# Minibinder mutants against an actinomycete N-acetyltransferase domain-containing protein

Target sequence: MPPGMIGRSSEYHSGMDDTTRGVRIRRGGPADAPAVLDMLDSAVVWMNDRGNTEQWGTTPFSEKPERAAQVDRYLTENLPFIAEVDGTPAAALVLDSGPDPRAPIAPAEEPERYVRLLVSDRRFAGRKLGSALLAHAVEETRRAGVRLLRVDCWAGSGGELVAYYERNGFTPTDTFLAGTWPGQVLAQRVD

Starting binder, 65 residues: MNLTDMDAFNELMDEVDEAVEKNPELEKKFDKEMKEILKKNDYDMDIFAKMMELMIKTLKEAAKQ

The site on the target, an N-acetyltransferase domain-containing protein from Actinomycetes, combined strands with flanking helices and loops. The binder's N-terminal loop lay along target strand residues V115 to L118, and its helix 1 ran past target S120, R122 and W46. Helix 2 met the target around M47 and R50, while helix 3 reached from target K64 and R67 to W154 and E160.

All structures and binding changes described here were computational predictions, not experimental observations. Each mutant was compared with the baseline, the best design up to that point.

## Helix 2 and the turn into helix 3

The first mutant carried K35→L, replacing a helix 2 lysine that rested against target G51. It was expected to be a much weaker binder than the starting design. No reliable bound structure emerged, so contacts could not explain the loss, though leucine may have been a poor substitute for a charged, flexible side chain here.

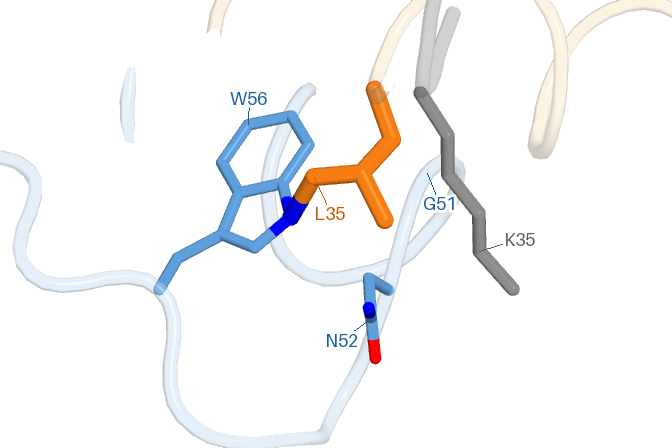
Binder K35→L near target G51, N52 and W56, with the old side chain gray, the new one orange and target residues blue. Dashes in these pictures mark polar contacts in a single prediction; some don't hold up in repeat predictions, and the text doesn't count them.

In helix 3, M45→L changed a methionine that lay against target W181. The mutation was computed to be about neutral. Leucine made no lasting target contact, suggesting that the methionine's contact was dispensable or was offset by new packing of binder A8 and E11 on target Y164. The baseline stood.

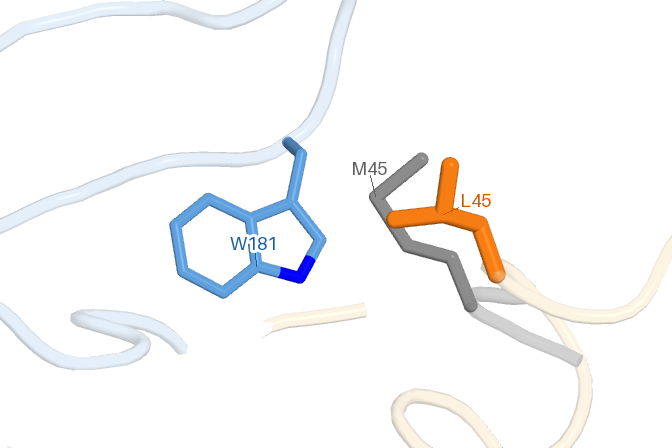
Binder M45→L beside target W181.

I47→N put a polar amide where the binder's isoleucine had touched target M47. Predicted binding was essentially unchanged, and the mutation was not kept. The asparagine did not engage the target, but binder Y43 settled against target M47 and F61, perhaps making up for the lost hydrophobic contact.

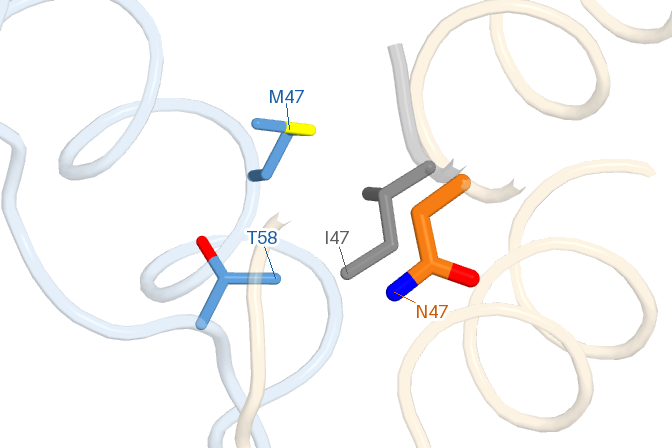
Binder I47→N with target M47 and T58.

D42→T altered the loop between helices 2 and 3, where the aspartate had no consistent target partner. This mutant was expected to be a much stronger binder and became the baseline. Threonine had no partner either. Elsewhere, binder D7 and A8 gained packing on target Y164, and target M47 traded contacts with binder M34 and I47 for one with F9. The benefit may have come indirectly, through the way the loop positioned the helices.

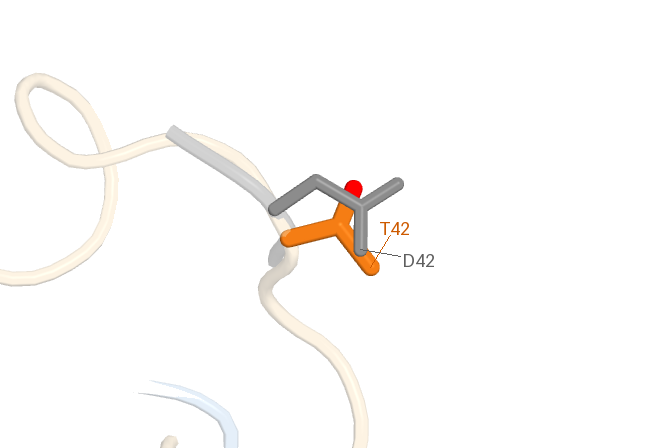
Binder D42→T, with no target residue near enough to be drawn.

## The N-terminal loop, helix 1 and the start of helix 3

L3→V and L12→G came together. Binder L3 had nestled against target L117 and made a backbone hydrogen bond with L118, while binder L12 only grazed target L161. The pair was computed to be strongly unfavorable, and the binder could not be placed with confidence. Valine might have lacked the reach of leucine, or glycine might have destabilized helix 1; the effects could not be separated.

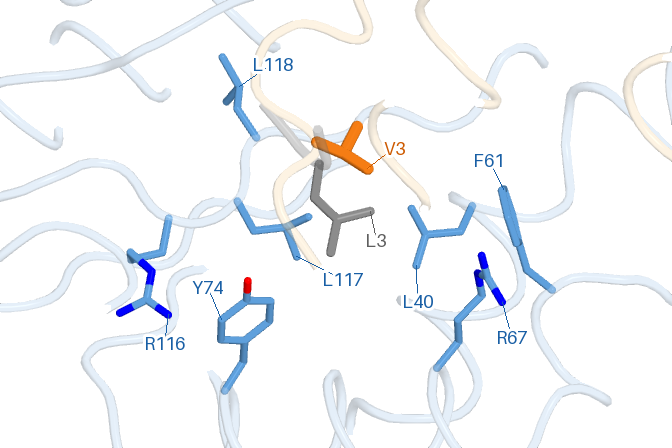
Binder L3→V among target L40, F61, L117 and L118.

Another mutant combined E11→D with M13→Y. Binder E11 had touched target Y164 and formed a salt bridge with R167, and binder M13 had contacted target A43, W46 and R122. A far weaker binder was expected. With no trustworthy complex to inspect, both the shorter acid and the bulky ring remained possible causes.

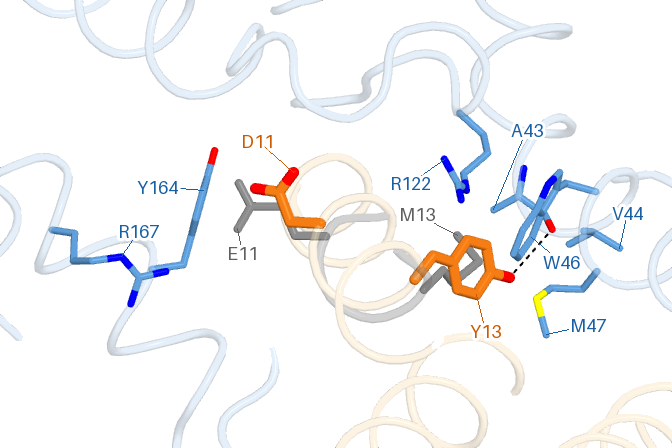
Binder M13→Y and E11→D with target A43, W46, R122, Y164 and R167.

D44→V replaced an aspartate early in helix 3 that, in this baseline, had no persistent target contact. The change was computed to be highly unfavorable. Valine reached target W56, but binder N2 lost its packing on target W181, as did binder D7 and A8 on target Y164. The new hydrophobic contact may have shifted the binder, and aspartate generally suits the start of a helix better.

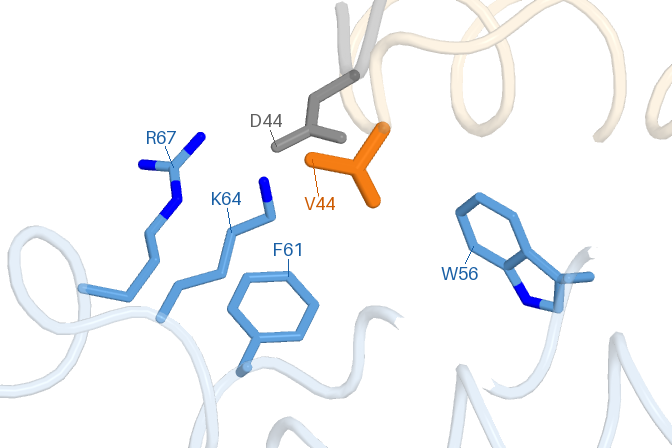
Binder D44→V near target W56, F61, K64 and R67.

D14→E lengthened a helix 1 acid that formed a salt bridge with target R122. The mutant was expected to bind about as well as the baseline and was not carried forward. Glutamate lay against target A125 instead, so this particular salt bridge appeared replaceable.

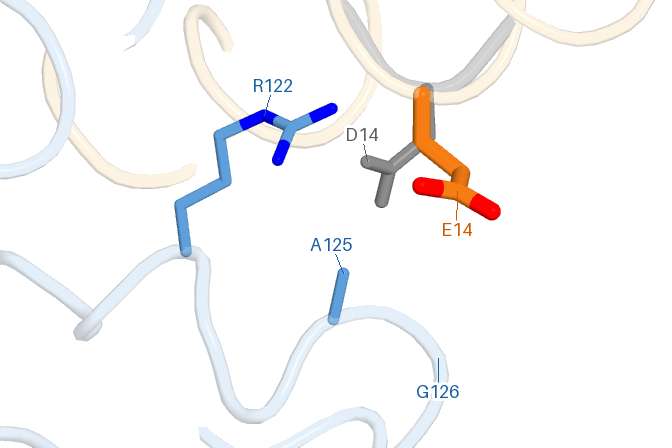
Binder D14→E with target R122, A125 and G126.

T4→W changed a threonine that sat among target V115, R116, L117 and V151. It hydrogen-bonded to the backbone of target D152 and, through its own backbone, to target Y165. The mutation was computed to be unfavorable. Tryptophan merely brushed target L117 and L118, and binder M6 took over the backbone bond that binder L3 had made with target L118. The ring was probably too large for the threonine's niche and displaced the loop.

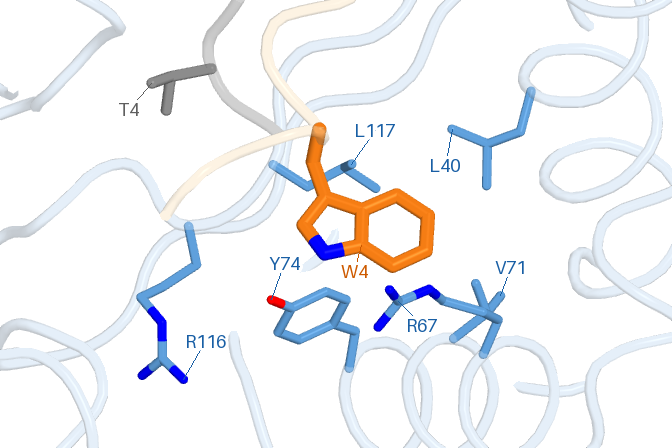
Binder T4→W, with the old binder laid onto the new pose, near target L40, Y74, R116 and L117.

## Around target W154, W181 and the central strands

I56→Y introduced an aromatic ring where helix 3 touched target W154, S157 and E160. Computed binding hardly moved, and isoleucine stayed. Tyrosine leaned on target G158 and E160, suggesting that this edge of the site had room for a different side chain arrangement.

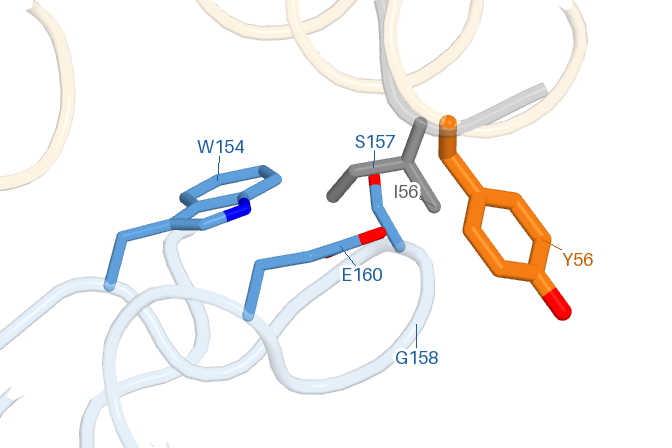
Binder I56→Y beside target W154, S157, G158 and E160.

D5→H was paired with M13→A. Binder D5 had hydrogen-bonded to the backbone of target W154 and touched L161, while binder M13 spanned target A43, W46 and R122. The double mutant was expected to be a stronger binder, and both mutations joined D42→T in the baseline. Histidine lay against target W181, alanine kept the contact with target W46, and binder M1 and N2 gained hydrogen bonds to target Q70 and R116, respectively. Aromatic packing or relief of crowding could have helped, but neither mutation was tested alone.

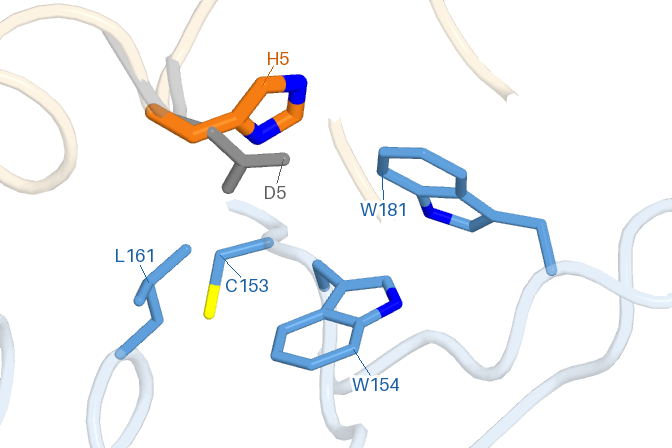
Binder D5→H with target C153, W154, L161 and W181.

L3→D and N10→H followed. Binder L3 had contacted target L40, Q70 and L117, with backbone bonds to R116 and L118; binder N10 had hydrogen-bonded to target S120 and R122. The combination was computed to be very unfavorable. Aspartate found a salt bridge with target R67 and a hydrogen bond with Y74, and histidine retained much of the asparagine's role, but binder M1 and N2 lost their bonds to target Q70 and R116. Placing a charge in the leucine's largely hydrophobic surroundings was a plausible cost, although histidine may have contributed.

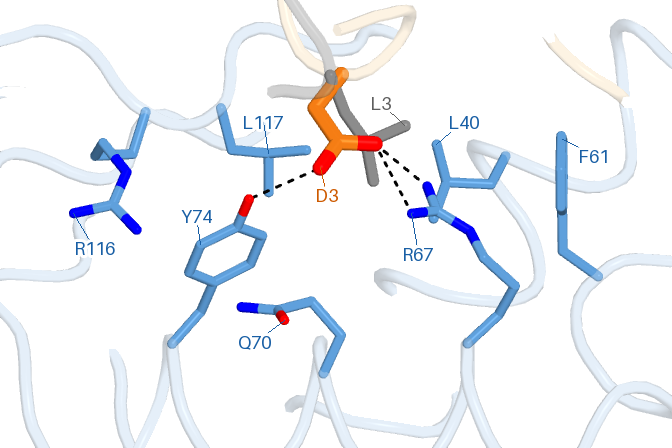
Binder L3→D among target L40, F61, R67, Q70, Y74 and L117.

## Helix 3 and the surface around target W46

D44→Y removed an aspartate that, in the current baseline, formed salt bridges with target K64 and R67. This mutant was expected to be a much weaker binder. Tyrosine rested on target F61, which lost its contact with binder M6. As with valine, an uncharged replacement found an aromatic partner while packing elsewhere suffered, suggesting that aspartate better suited this position near basic target residues.

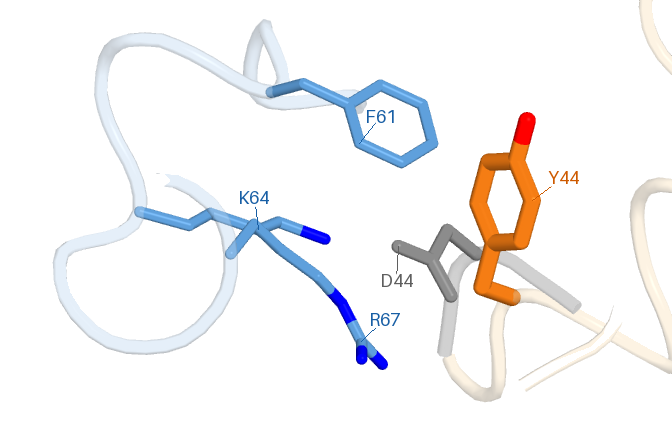
Binder D44→Y with target F61, K64 and R67.

M55→D was combined with I56→Y. Binder M55 had touched target W46, and binder I56 had met target W154, S157 and E160. Together they were computed to be strongly unfavorable. Aspartate made no stable contact, and tyrosine only skimmed target E160. Since I56→Y had been neutral on an earlier baseline, the likelier cause was exchanging hydrophobic M55 for a charge.

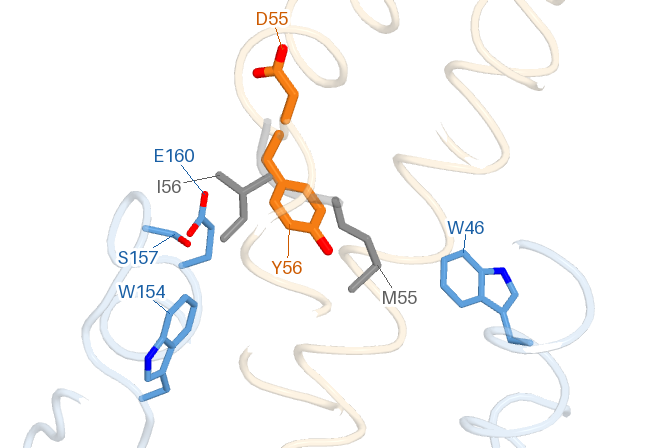
Binder I56→Y and M55→D near target W46, W154, S157 and E160.

A13→R placed a long, basic side chain where the binder's alanine touched target W46. The result was expected to be a far weaker binder. Arginine kept that contact and hydrogen-bonded to the backbone of target S42, but it also pressed close to the positive charge of target R122. Repulsion and crowding were likely reasons, and limited room would also fit the earlier double mutants carrying tyrosine or alanine here.

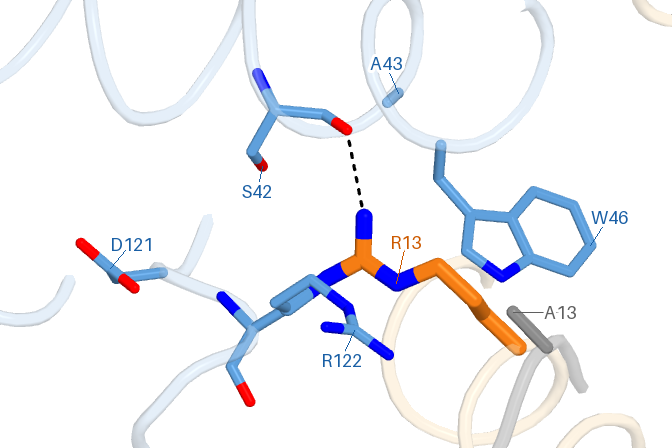
Binder A13→R beside target S42, W46 and R122.

M51→A shortened a helix 3 side chain that lay against target W46 and M47. It was computed to be highly favorable and entered the baseline. Alanine scarcely reached target M47, yet binder V16 gained contact with target W46, binder L3 with target F61, and binder D7 formed a backbone bond with target L118. Removing bulk may have let the rest of the binder sit more snugly.

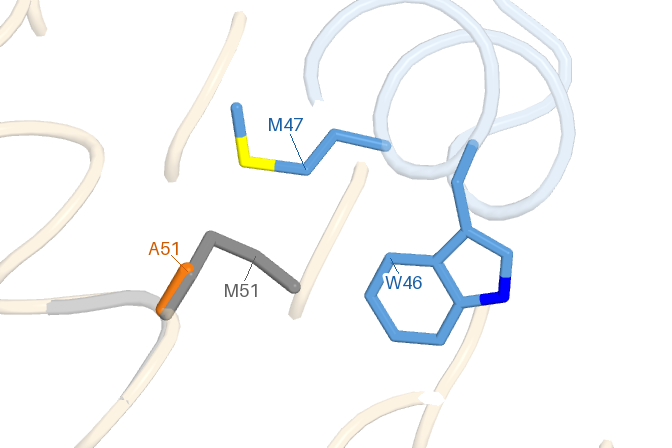
Binder M51→A with target W46 and M47.

I56→F again varied the isoleucine facing target W154, S157 and E160. The mutant was expected to be neither a stronger nor a weaker binder, and the baseline was retained. Phenylalanine preserved those contacts and added target L161. As with tyrosine alone, a larger ring seemed to be accommodated without clear benefit.

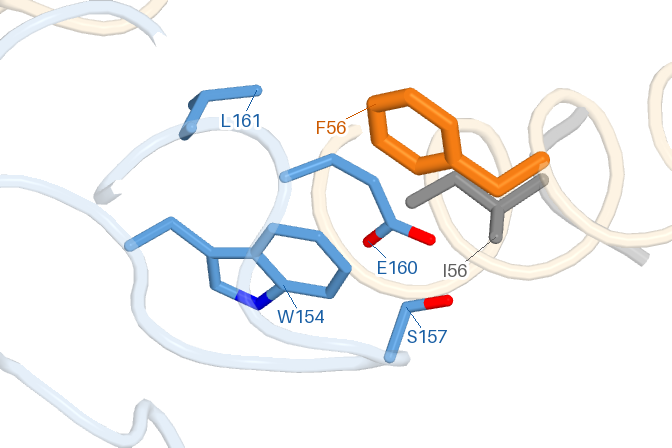
Binder I56→F near target W154, S157, E160 and L161.

D31→E extended a helix 2 acid that touched target R50 and formed a salt bridge with it. The mutation was computed to be roughly neutral and was not adopted. Glutamate made the same interactions, probably because the flexible arginine could meet an acid of either length.

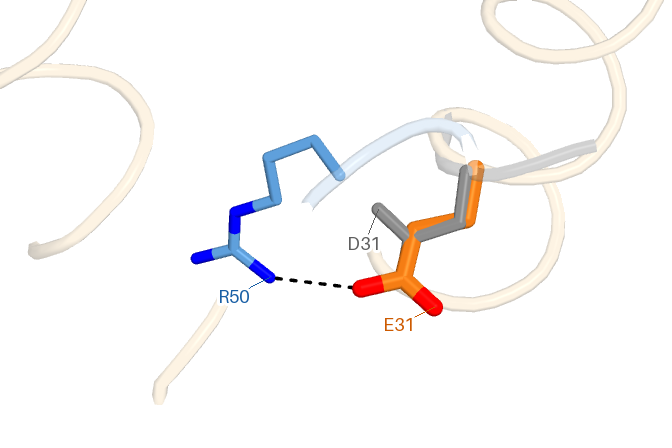
Binder D31→E beside target R50.

## The whole interface

The best design carried D5→H, M13→A, D42→T and M51→A. Its interface was modelled with confidence, and it was expected to be a much stronger binder than the starting design.

Its sequence: MNLTHMDAFNELADEVDEAVEKNPELEKKFDKEMKEILKKNTYDMDIFAKAMELMIKTLKEAAKQ

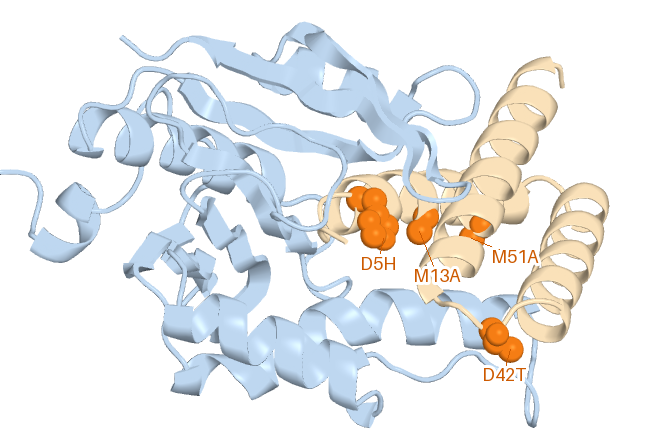
The final complex, with the target pale blue, the binder pale orange and side chains that differ from the start as orange spheres.

The predictions favored an N-terminal segment hydrogen-bonded to the target backbone at R116 and L118, with hydrophobic leucine at binder position 3 and compact threonine at 4. Binder F9, F30, M34, F48 and M55 supplied hydrophobic cover around target W46 and M47. Acids faced the target's basic residues: binder D17, E27 and D31 at target R50, and binder D44 at target K64 and R67.

They also favored small side chains near target W46, with alanine at binder position 51 and, together with histidine at 5, at 13. Threonine was preferred at binder loop position 42 despite lacking a direct contact. Binder positions 14 and 31 accepted either acid, 56 accepted aromatic rings, and 45 and 47 tolerated the replacements tried. The predictions argued against a bulky residue at binder position 4, arginine at 13, leucine at 35, valine or tyrosine at 44 and, less certainly because they came in double mutants, aspartate at 3 or 55.